Substitutions in an antibody Fv against Pantoea YcgZ

The target is the two-component-system connector protein YcgZ from Pantoea.

Target sequence: MPDKSSETLSCTLREQHLSDEAAIRYLTVGKIVCELMSAEKPINRKAICCKLLKRLEHAGCQEEERVYYRLIRMLFGRY

Starting Fv, numbered sequentially along each chain: VH: EVKLEESGGGLVQPGGSMKLSCAASGFTFSDYLMNWVRQSPEKGLEWVAEIQSMGDIVAIYYAESVKERFTILRDDSKSSVYLQMNSLRAEDTGIYYCSRPPDGDDEEYDMVMGVWGAGTTVTVSS VL: DIQMTQSPTSLSASVGETVTITCRTSENINNEITWYQQKQGKSPQVLVYNNDKLDDGVPSRFSGSGSGTQYSLKINSLQPEDFGTYYCQHYYRLPWTFGGGTKLEIK

Here is the predicted structure of the unmutated complex.
């Protein structure tokens, strides 16, 4: 029942006053991590970035493009 | 000292080609995304292209007005970014700058053009 | 593309005066705006980013404000070194676009 678990977690996040854009970014990364886990692939900056670049290439609207671009920029951090 | 130095500009006829270079020093070049921005009296400041890399992954973006005519490239071993310009037009005339984000802890800095070179002038005229 | 409309196009002021430059945007840019100063013959330099954050080393007489589709740069007590051209630029989504500039001249 993944949908039931997802709905419960979503209610908890709203009680913690997460911004709409921040929540979308977190959920996007979480979905990508789950995709990598399901495919038994490594979870690292490169793998997540490759997924984001593919999502950006096929984005259906400007809001999706903005989310993916901002996440890519975050992963290219200077550490 | 952090420095960016553009070169390769000059006079070129319409339909011609030109390659601009931007040499960087004073920082770890591979850690930074790079932008090309141009400036003309008619259009003011105009973003041209962006390139960022993380290892062997490269993300490249172009302004629509230059897409398929310009190619941005970087060579981290030479601390340089390039702009290959083909099929040049009069509206491509201007001063071309390279830029990178400023240093700092604020994550918003990654979205800012903080360090600029002095620019190199491109004139497309018959 | 997000259009950035700067006003005024030019402005004359005396040292010691306070001036305000305005940038209107065709869409909400969520405060993701940078202000640049360009002196004659030089490249642009950052003054303010994220609407109201001063870049390091920028005097406190500069301030940014606004929200949604209307933003302003205010310069209190103009100094001789403040004359030049000012540009706004958004970084909300690609492509990055600039305002047309405001030339600030000595009166």
């Amino acid at each position: 029942m993944p949908d039931k678990s997802s709905e419960t977690l979503s209610c908890t996040l709203r009680e913690q006053h997460l911004s709409d854009e921040a929540a979308i970014r977190y959920l996007t990364v979480g979905k990508i991590v789950c995709e990598l886990m399901s495919a038994e692939k490594p979870i690292n900056r490169k793998a997540i970035c490759c997924k984001l670049l593919k999502r950006l290439e096929h984005a259906g609207c400007q809001e999706e493009e903005r989310v993916y671009y901002r996440l890519i920029r975050m992963l290219f951090g200077r550490y | 000292e952090v420095k960016l130095e553009e070169s390769g500009g000059g006079l070129v006829q319409p339909g011609g080609s030109m390659k601009l270079s931007c040499a960087a020093s004073g920082f770890t070049f591979s850690d930074y995304l790079m932008n090309w921005v141009r400036q003309s009296p008619e259009k003011g400041l105009e973003w041209v292209a962006e390139i960022q890399s993380m290892g062997d992954i490269v993300a490249i973006y172009y302004a629509e007005s230059v897409k398929e005519r310009f190619t941005i490239l970087r060579d981290d071993s030479k601390s340089s970014v390039y702009l290959q310009m083909n099929s040049l037009r009069a509206e491509d005339t201007g001063i071309y700058y390279c830029s990178r984000p400023p240093d700092g802890d604020d994550e918003e800095y990654d979205m800012v053009m903080g360090v600029w070179g002095a620019g190199t002038t491109v004139t497309v005229s018959s | 593309d997000i259009q950035m409309t700067q006003s005024p196009t030019s402005l004359s002021a005396s040292v010691g005066e306070t001036v305000t430059i305005t940038c209107r945007t065709s869409e909400n840019i969520n405060n993701e705006i940078t202000w640049y100063q360009q002196k004659q013959g030089k490249s642009p330099q950052v003054l303010v980013y994220n609407n109201d954050k001063l870049d390091d080393g920028v005097p406190s007489r500069f301030s940014g404000s606004g929200s949604g589709t209307q933003y302003s740069l205010k310069i209190n007590s103009l100094q001789p070194e403040d004359f030049g051209t000012y540009y706004c630029q958004h970084y909300y989504r690609l492509p990055w676009t600039f305002g047309g500039g405001t030339k600030l001249e000595i009166k």

All structures and changes in binding described here are computed predictions, not laboratory measurements.

1. Heavy D31->E + light Y92->F scores level with the starting design, which remains the reference. In CDR-H1, the longer acid at heavy 31 rests against target Y79 instead of R78. In CDR-L3, light F92 keeps the tyrosine's packing and backbone hydrogen bond with target R66, neither of which appears to need the hydroxyl.

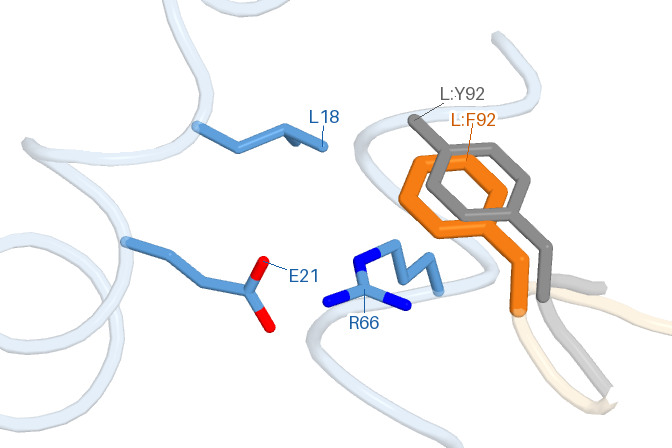
Light Y92->F beside target L18, E21 and R66, with the old side chain in gray, the new one in orange and target residues in blue. The close-ups each come from a single predicted structure, whose polar contacts are dashed; some don't hold up in repeat predictions, and the text doesn't count them.

2. Heavy D31->E + light R93->F is predicted to bind better and becomes the reference. Light 93, in CDR-L3, gives up a hydrogen bond to target Q62 and lays its new ring against Q62 and R66, plausibly a better neighbor for an arginine than another positive charge. Heavy 31 loses its contact with target R78, while heavy M54 gains one with target K46. This step alone cannot divide the credit.

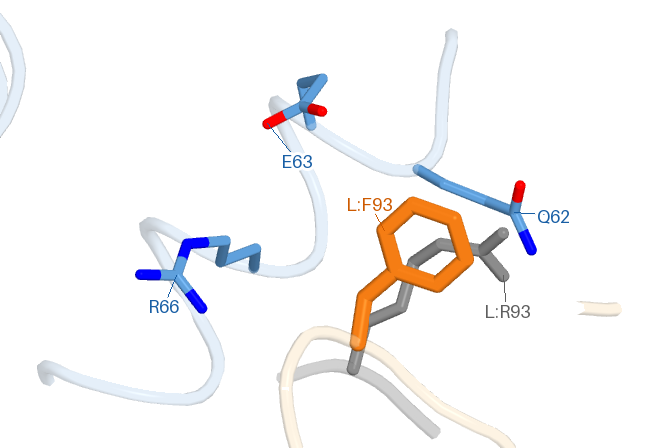
Light R93->F with target Q62, E63 and R66.

3. Light Y92->F, now alone, scores above the reference and is carried forward. Packing and backbone hydrogen bonding with target R66 are unchanged, so the contacts do not explain the gain. The new reference differs from the step 1 variant only at light 93, which indicates that phenylalanine is favored over arginine there.

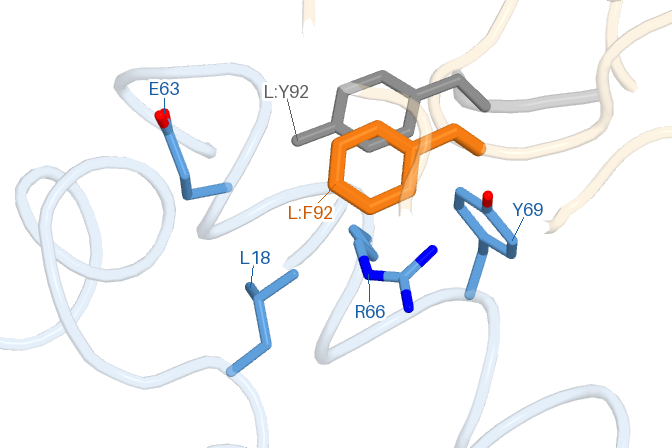
Light Y92->F with target L18, E63, R66 and Y69.

4. Light F93->L is predicted to bind far worse. In the reference, the ring spans target R14, Q62, E63 and R66, whereas leucine reaches only Q62 and R66. Hydrophobicity alone seems insufficient: a broad, flat ring probably covers the carbon stems of these polar side chains better than a smaller, branched group.

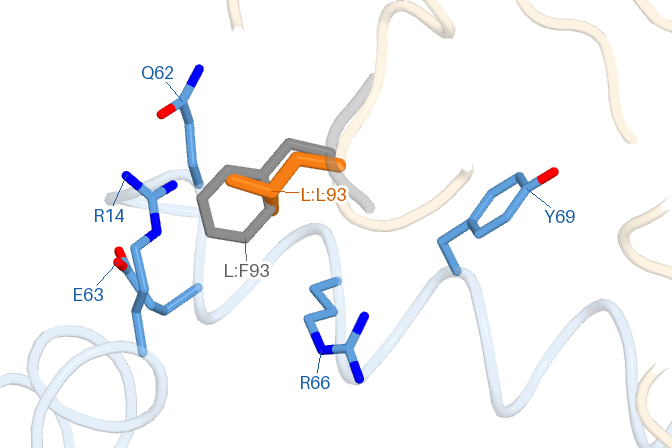
Light F93->L among target R14, Q62, E63, R66 and Y69.

5. Heavy Y32->I + heavy S53->D scores below the reference. In CDR-H1, isoleucine loses the tyrosine's packing against target R78, while heavy 53, in CDR-H2, only grazes target F76 as either residue. Elsewhere, heavy M54 leaves target K46, and target R70 trades its contacts with heavy E108 and M111 for a backbone hydrogen bond with light Y91. The missing ring may matter, but neither substitution is tested separately.

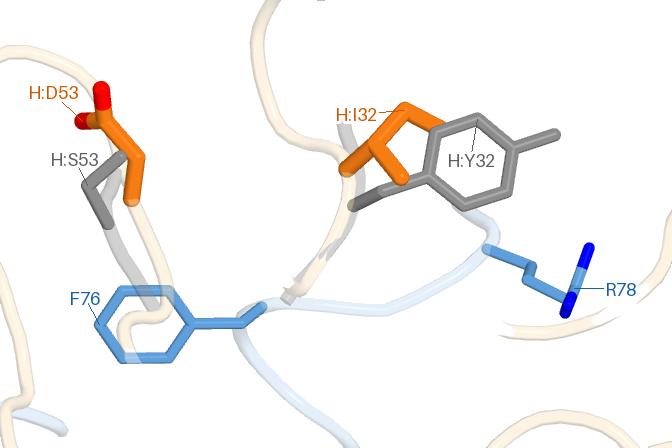
Heavy Y32->I + heavy S53->D with target F76 and R78.

6. Light E32->D + light F93->H falls far below the reference. The shorter acid in CDR-L1 preserves the salt bridges to target R66 and R70. Histidine touches and hydrogen-bonds to target Q62 but abandons R14, E63 and R66. As in step 4, reduced coverage at light 93 is a likely cause, although the aspartate may contribute.

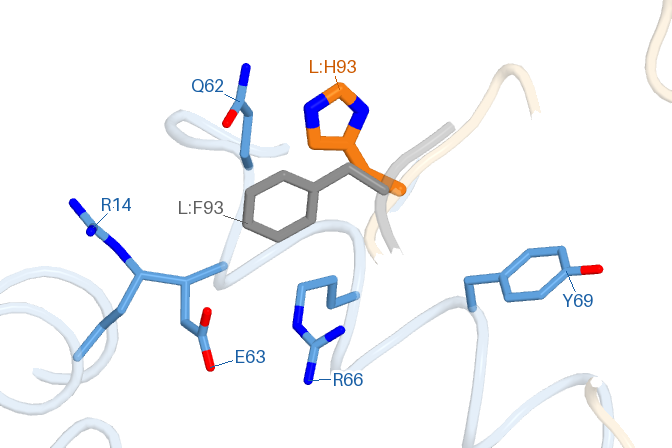
Light F93->H among target R14, Q62, E63, R66 and Y69.

7. Heavy M54->E + light F93->R is predicted to bind much worse. The CDR-H2 methionine lies across target R45, K46, C49 and F76; glutamate forms a salt bridge with R45 but retains only the F76 packing. Arginine at light 93 again engages just target Q62. Heavy I57 picks up target C49, while heavy E108 and M111 lose target R70. The new charge pair apparently cannot offset the lost packing.

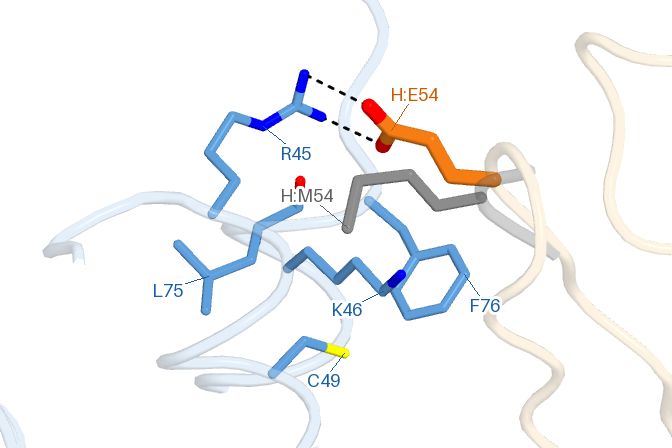
Heavy M54->E with target R45, K46, C49, L75 and F76.

8. Heavy M111->L + light E27->R scores below the reference. In CDR-H3, the flexible methionine touches target Y69, R70 and R73, but branched leucine keeps only R70. The charge reversal in CDR-L1 exchanges a salt bridge to target R14 for one to target E63. Target R70 also loses its salt bridge with heavy E108 and gains a backbone hydrogen bond with light Y91. Either substitution could account for the decline.

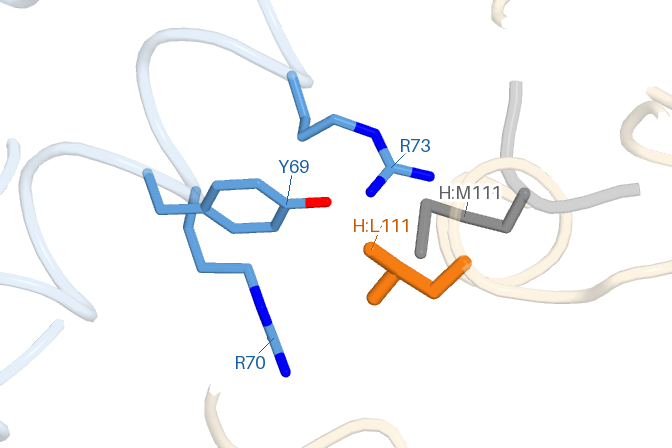
Heavy M111->L with target Y69, R70 and R73.

9. With heavy E50->Q + heavy D103->E, the Fv is predicted to bind worse. In CDR-H2, the neutral amide replaces a salt bridge to target R73 with hydrogen bonds to target Y69 and R73, and light W96 loses contact with Y69. Heavy 103, in CDR-H3, has no lasting target contact before or after, so the lost charge at heavy 50 is the more plausible cause.

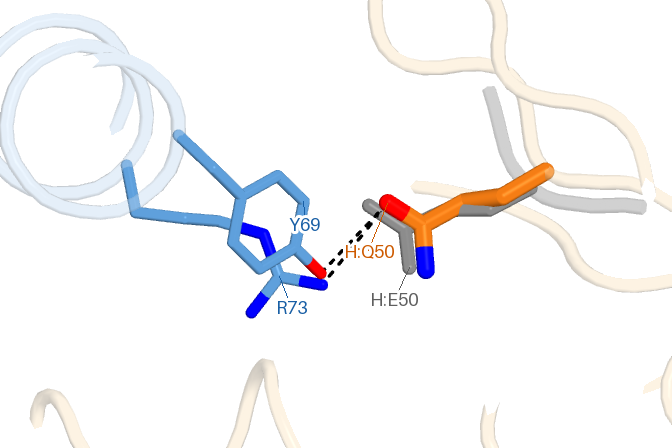
Heavy E50->Q with target Y69 and R73.

10. Heavy S53->P + light F93->W scores far below the reference. The variant cannot be placed reliably on the target, so its contacts are unknown. Proline could distort CDR-H2 where serine brushes target F76, or tryptophan could be too bulky for the phenylalanine's site among target R14, Q62, E63 and R66. Both explanations are conjecture.

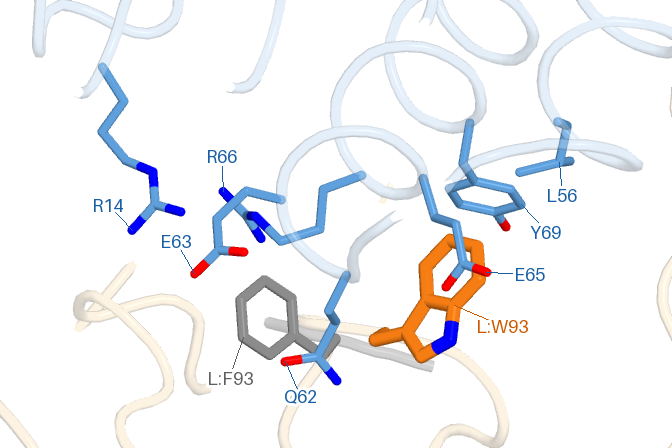
Light F93->W with target R14, L56, Q62, E63, E65, R66 and Y69.

11. Heavy E108->D leaves predicted binding about the same and is not kept. Shortening this CDR-H3 acid removes its salt bridge to target R70, which gains a backbone hydrogen bond with light Y91. The bridge thus seems dispensable or replaceable, and its loss is unlikely by itself to explain steps 5 and 8, where the same exchange occurs.

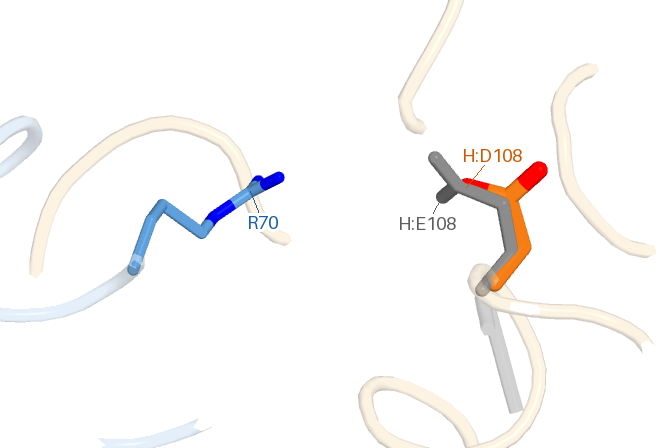
Heavy E108->D with target R70.

12. Heavy M111->E + light L94->Y is predicted to bind far worse. In the reference, heavy M111 lies against target Y69, R70 and R73, and light L94, in CDR-L3, also meets Y69. No dependable binding geometry emerges for the variant. Burying a charge or crowding target Y69 with a larger ring could each be responsible.

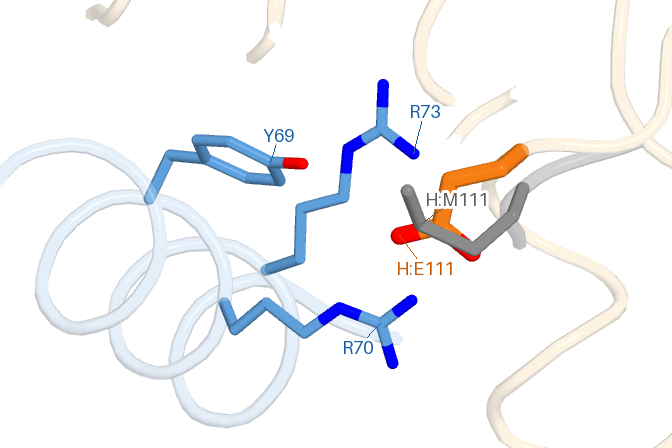
Heavy M111->E, overlaid on the earlier design's pose, with target Y69, R70 and R73.

13. Heavy D110->E + light F93->L scores far below the reference. The CDR-H3 acid retains its backbone hydrogen bond to target R73 and its salt bridge to target R78. Leucine again loses target R14 and E63, and light E32 now sits near the like charge of target E21. Step 4 shows that the leucine alone can produce a large drop.

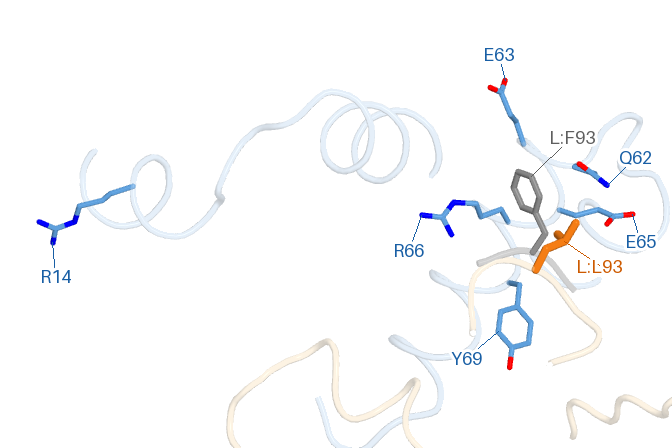
Light F93->L among target R14, Q62, E63, E65, R66 and Y69.

14. Light E32->G is predicted to bind worse. Removing this CDR-L1 side chain eliminates the salt bridges to target R66 and R70, and glycine supplies nothing in their place. Because the substitution is isolated, it supports a role for an acid facing these arginines, though added loop flexibility may also count.

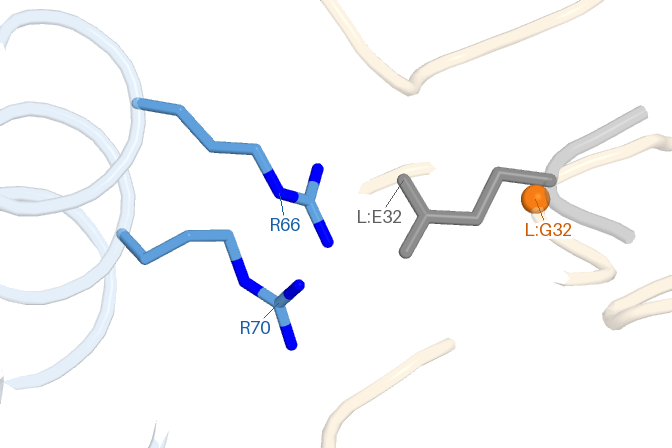
Light E32->G with target R66 and R70.

15. Light F93->E puts the design far below the reference. Glutamate stays against target R66 but loses the ring's contacts with target R14, Q62 and E63, and it forms no salt bridge. Despite the nearby arginines, this site appears to reward shape and coverage more than negative charge.

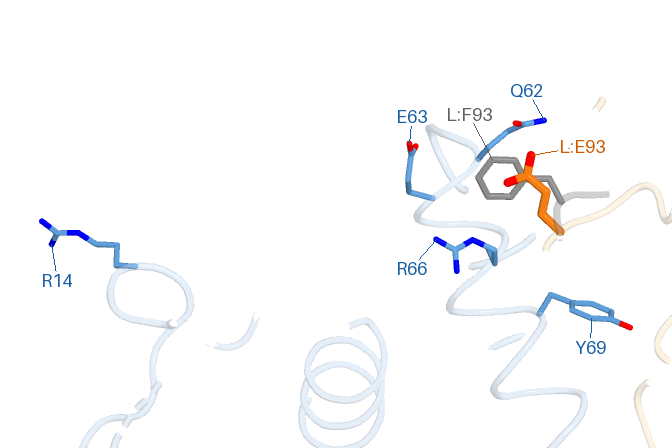
Light F93->E among target R14, Q62, E63, R66 and Y69.

16. Heavy Q52->R + light N30->Q is predicted to bind better and becomes the reference. In CDR-H2, arginine keeps the glutamine's packing against target R73 and F76 and adds hydrogen bonds to target Y69 and the G77 backbone, though it brings a positive charge close to R73. Light 30, in CDR-L1, moves from target L18 to glancing contact with E21 and R66. Heavy E31 gains a salt bridge to target R78 and packing with Y79, and heavy Y32 hydrogen-bonds to R78. Meanwhile, target R73 loses heavy L33 and its salt bridge with heavy E50, and heavy M54 leaves target K46. The closer hold on the target's C-terminal loop may outweigh these costs, but neither substitution can be credited alone.

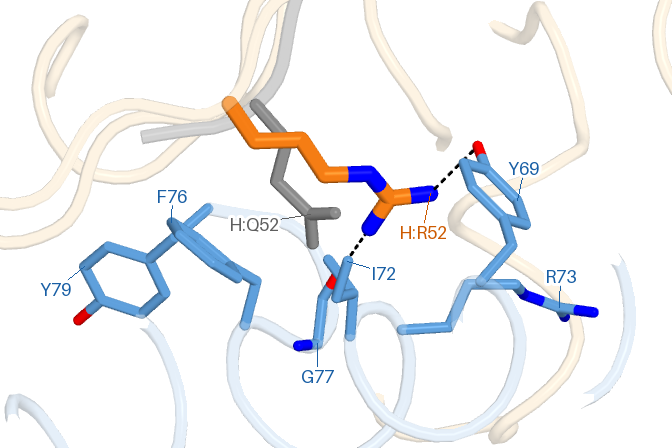
Heavy Q52->R with target Y69, I72, R73, F76, G77 and Y79.

17. Heavy E108->S + light L94->R scores far below the new reference. Beforehand, heavy E108 forms a salt bridge with target R73, and light L94 only skims target Q62 and E65. The variant's placement is too uncertain to assign contacts. As in step 12, a larger, more polar residue at light 94 is a suspect, but so is the accompanying CDR-H3 substitution.

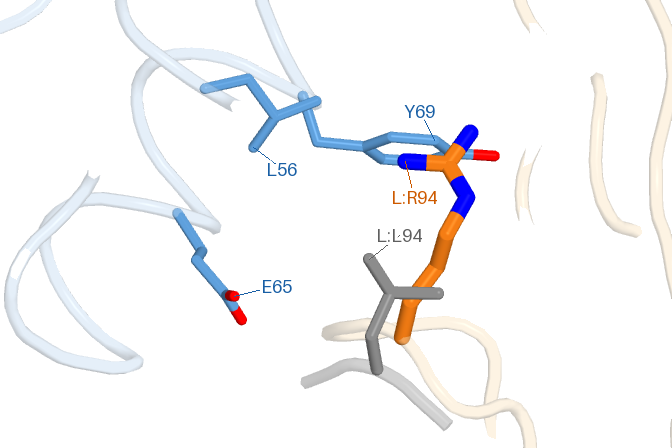
Light L94->R, overlaid on the earlier design's pose, with target L56, E65 and Y69.

18. Heavy D110->I is predicted to bind worse, and the reference stands. Isoleucine keeps the packing against target R73 and adds G77, but cannot form the aspartate's salt bridge to R73. Heavy Y32 loses its hydrogen bond to target R78, and heavy R52 parts from target R73. The acid may help that pair of arginines tolerate their proximity.

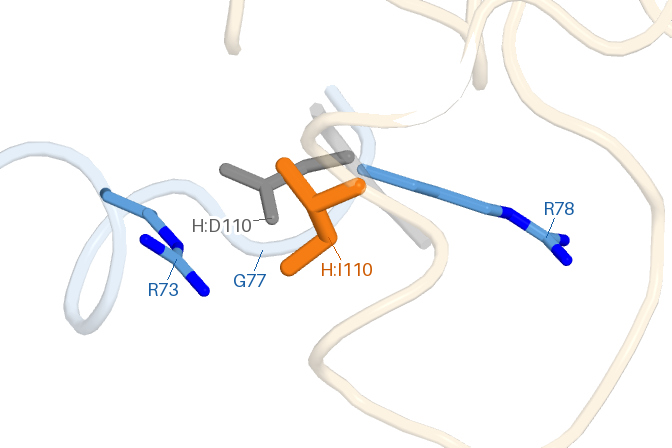
Heavy D110->I with target R73, G77 and R78.

The best design is the one from step 16, carrying heavy D31->E + heavy Q52->R + light N30->Q + light Y92->F + light R93->F. It is predicted to bind far better than the starting Fv, and its interface is modelled with confidence.

Final Fv: VH: EVKLEESGGGLVQPGGSMKLSCAASGFTFSEYLMNWVRQSPEKGLEWVAEIRSMGDIVAIYYAESVKERFTILRDDSKSSVYLQMNSLRAEDTGIYYCSRPPDGDDEEYDMVMGVWGAGTTVTVSS VL: DIQMTQSPTSLSASVGETVTITCRTSENIQNEITWYQQKQGKSPQVLVYNNDKLDDGVPSRFSGSGSGTQYSLKINSLQPEDFGTYYCQHYFFLPWTFGGGTKLEIK

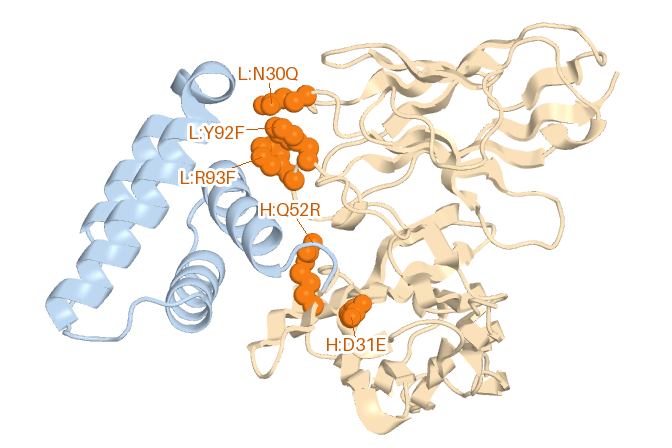
The final complex, with the target in pale blue, the binder in pale orange and side chains that differ from the start as orange spheres.

The predictions favor a binder that combines closely fitted packing with acids facing the target's basic residues. The clearest preference is for phenylalanine at light 93, over target Q62, E63 and R66, with another phenylalanine at light 92. Around target Y69, the final design places heavy Y61, heavy M111 and light W96, while heavy M54, I57 and A59 cover target F76.

Among the acids, isolated substitutions support light E32, facing target R66 and R70, and heavy D110, facing target R73. Heavy D56 pairs with target K46 but is untested. Paired substitutions give less direct support to glutamate at heavy 50, methionine at heavy 54 and 111, a long hydrogen-bond donor at heavy 52, and heavy E31 and Y32 beside target R78.

The predictions disfavor leucine, glutamate or arginine at light 93 and removal of the acid at light 32 or heavy 110. Histidine or tryptophan at light 93, tyrosine or arginine at light 94, proline at heavy 53 and glutamate at heavy 54 or 111 also look best avoided, although each appears only alongside another substitution.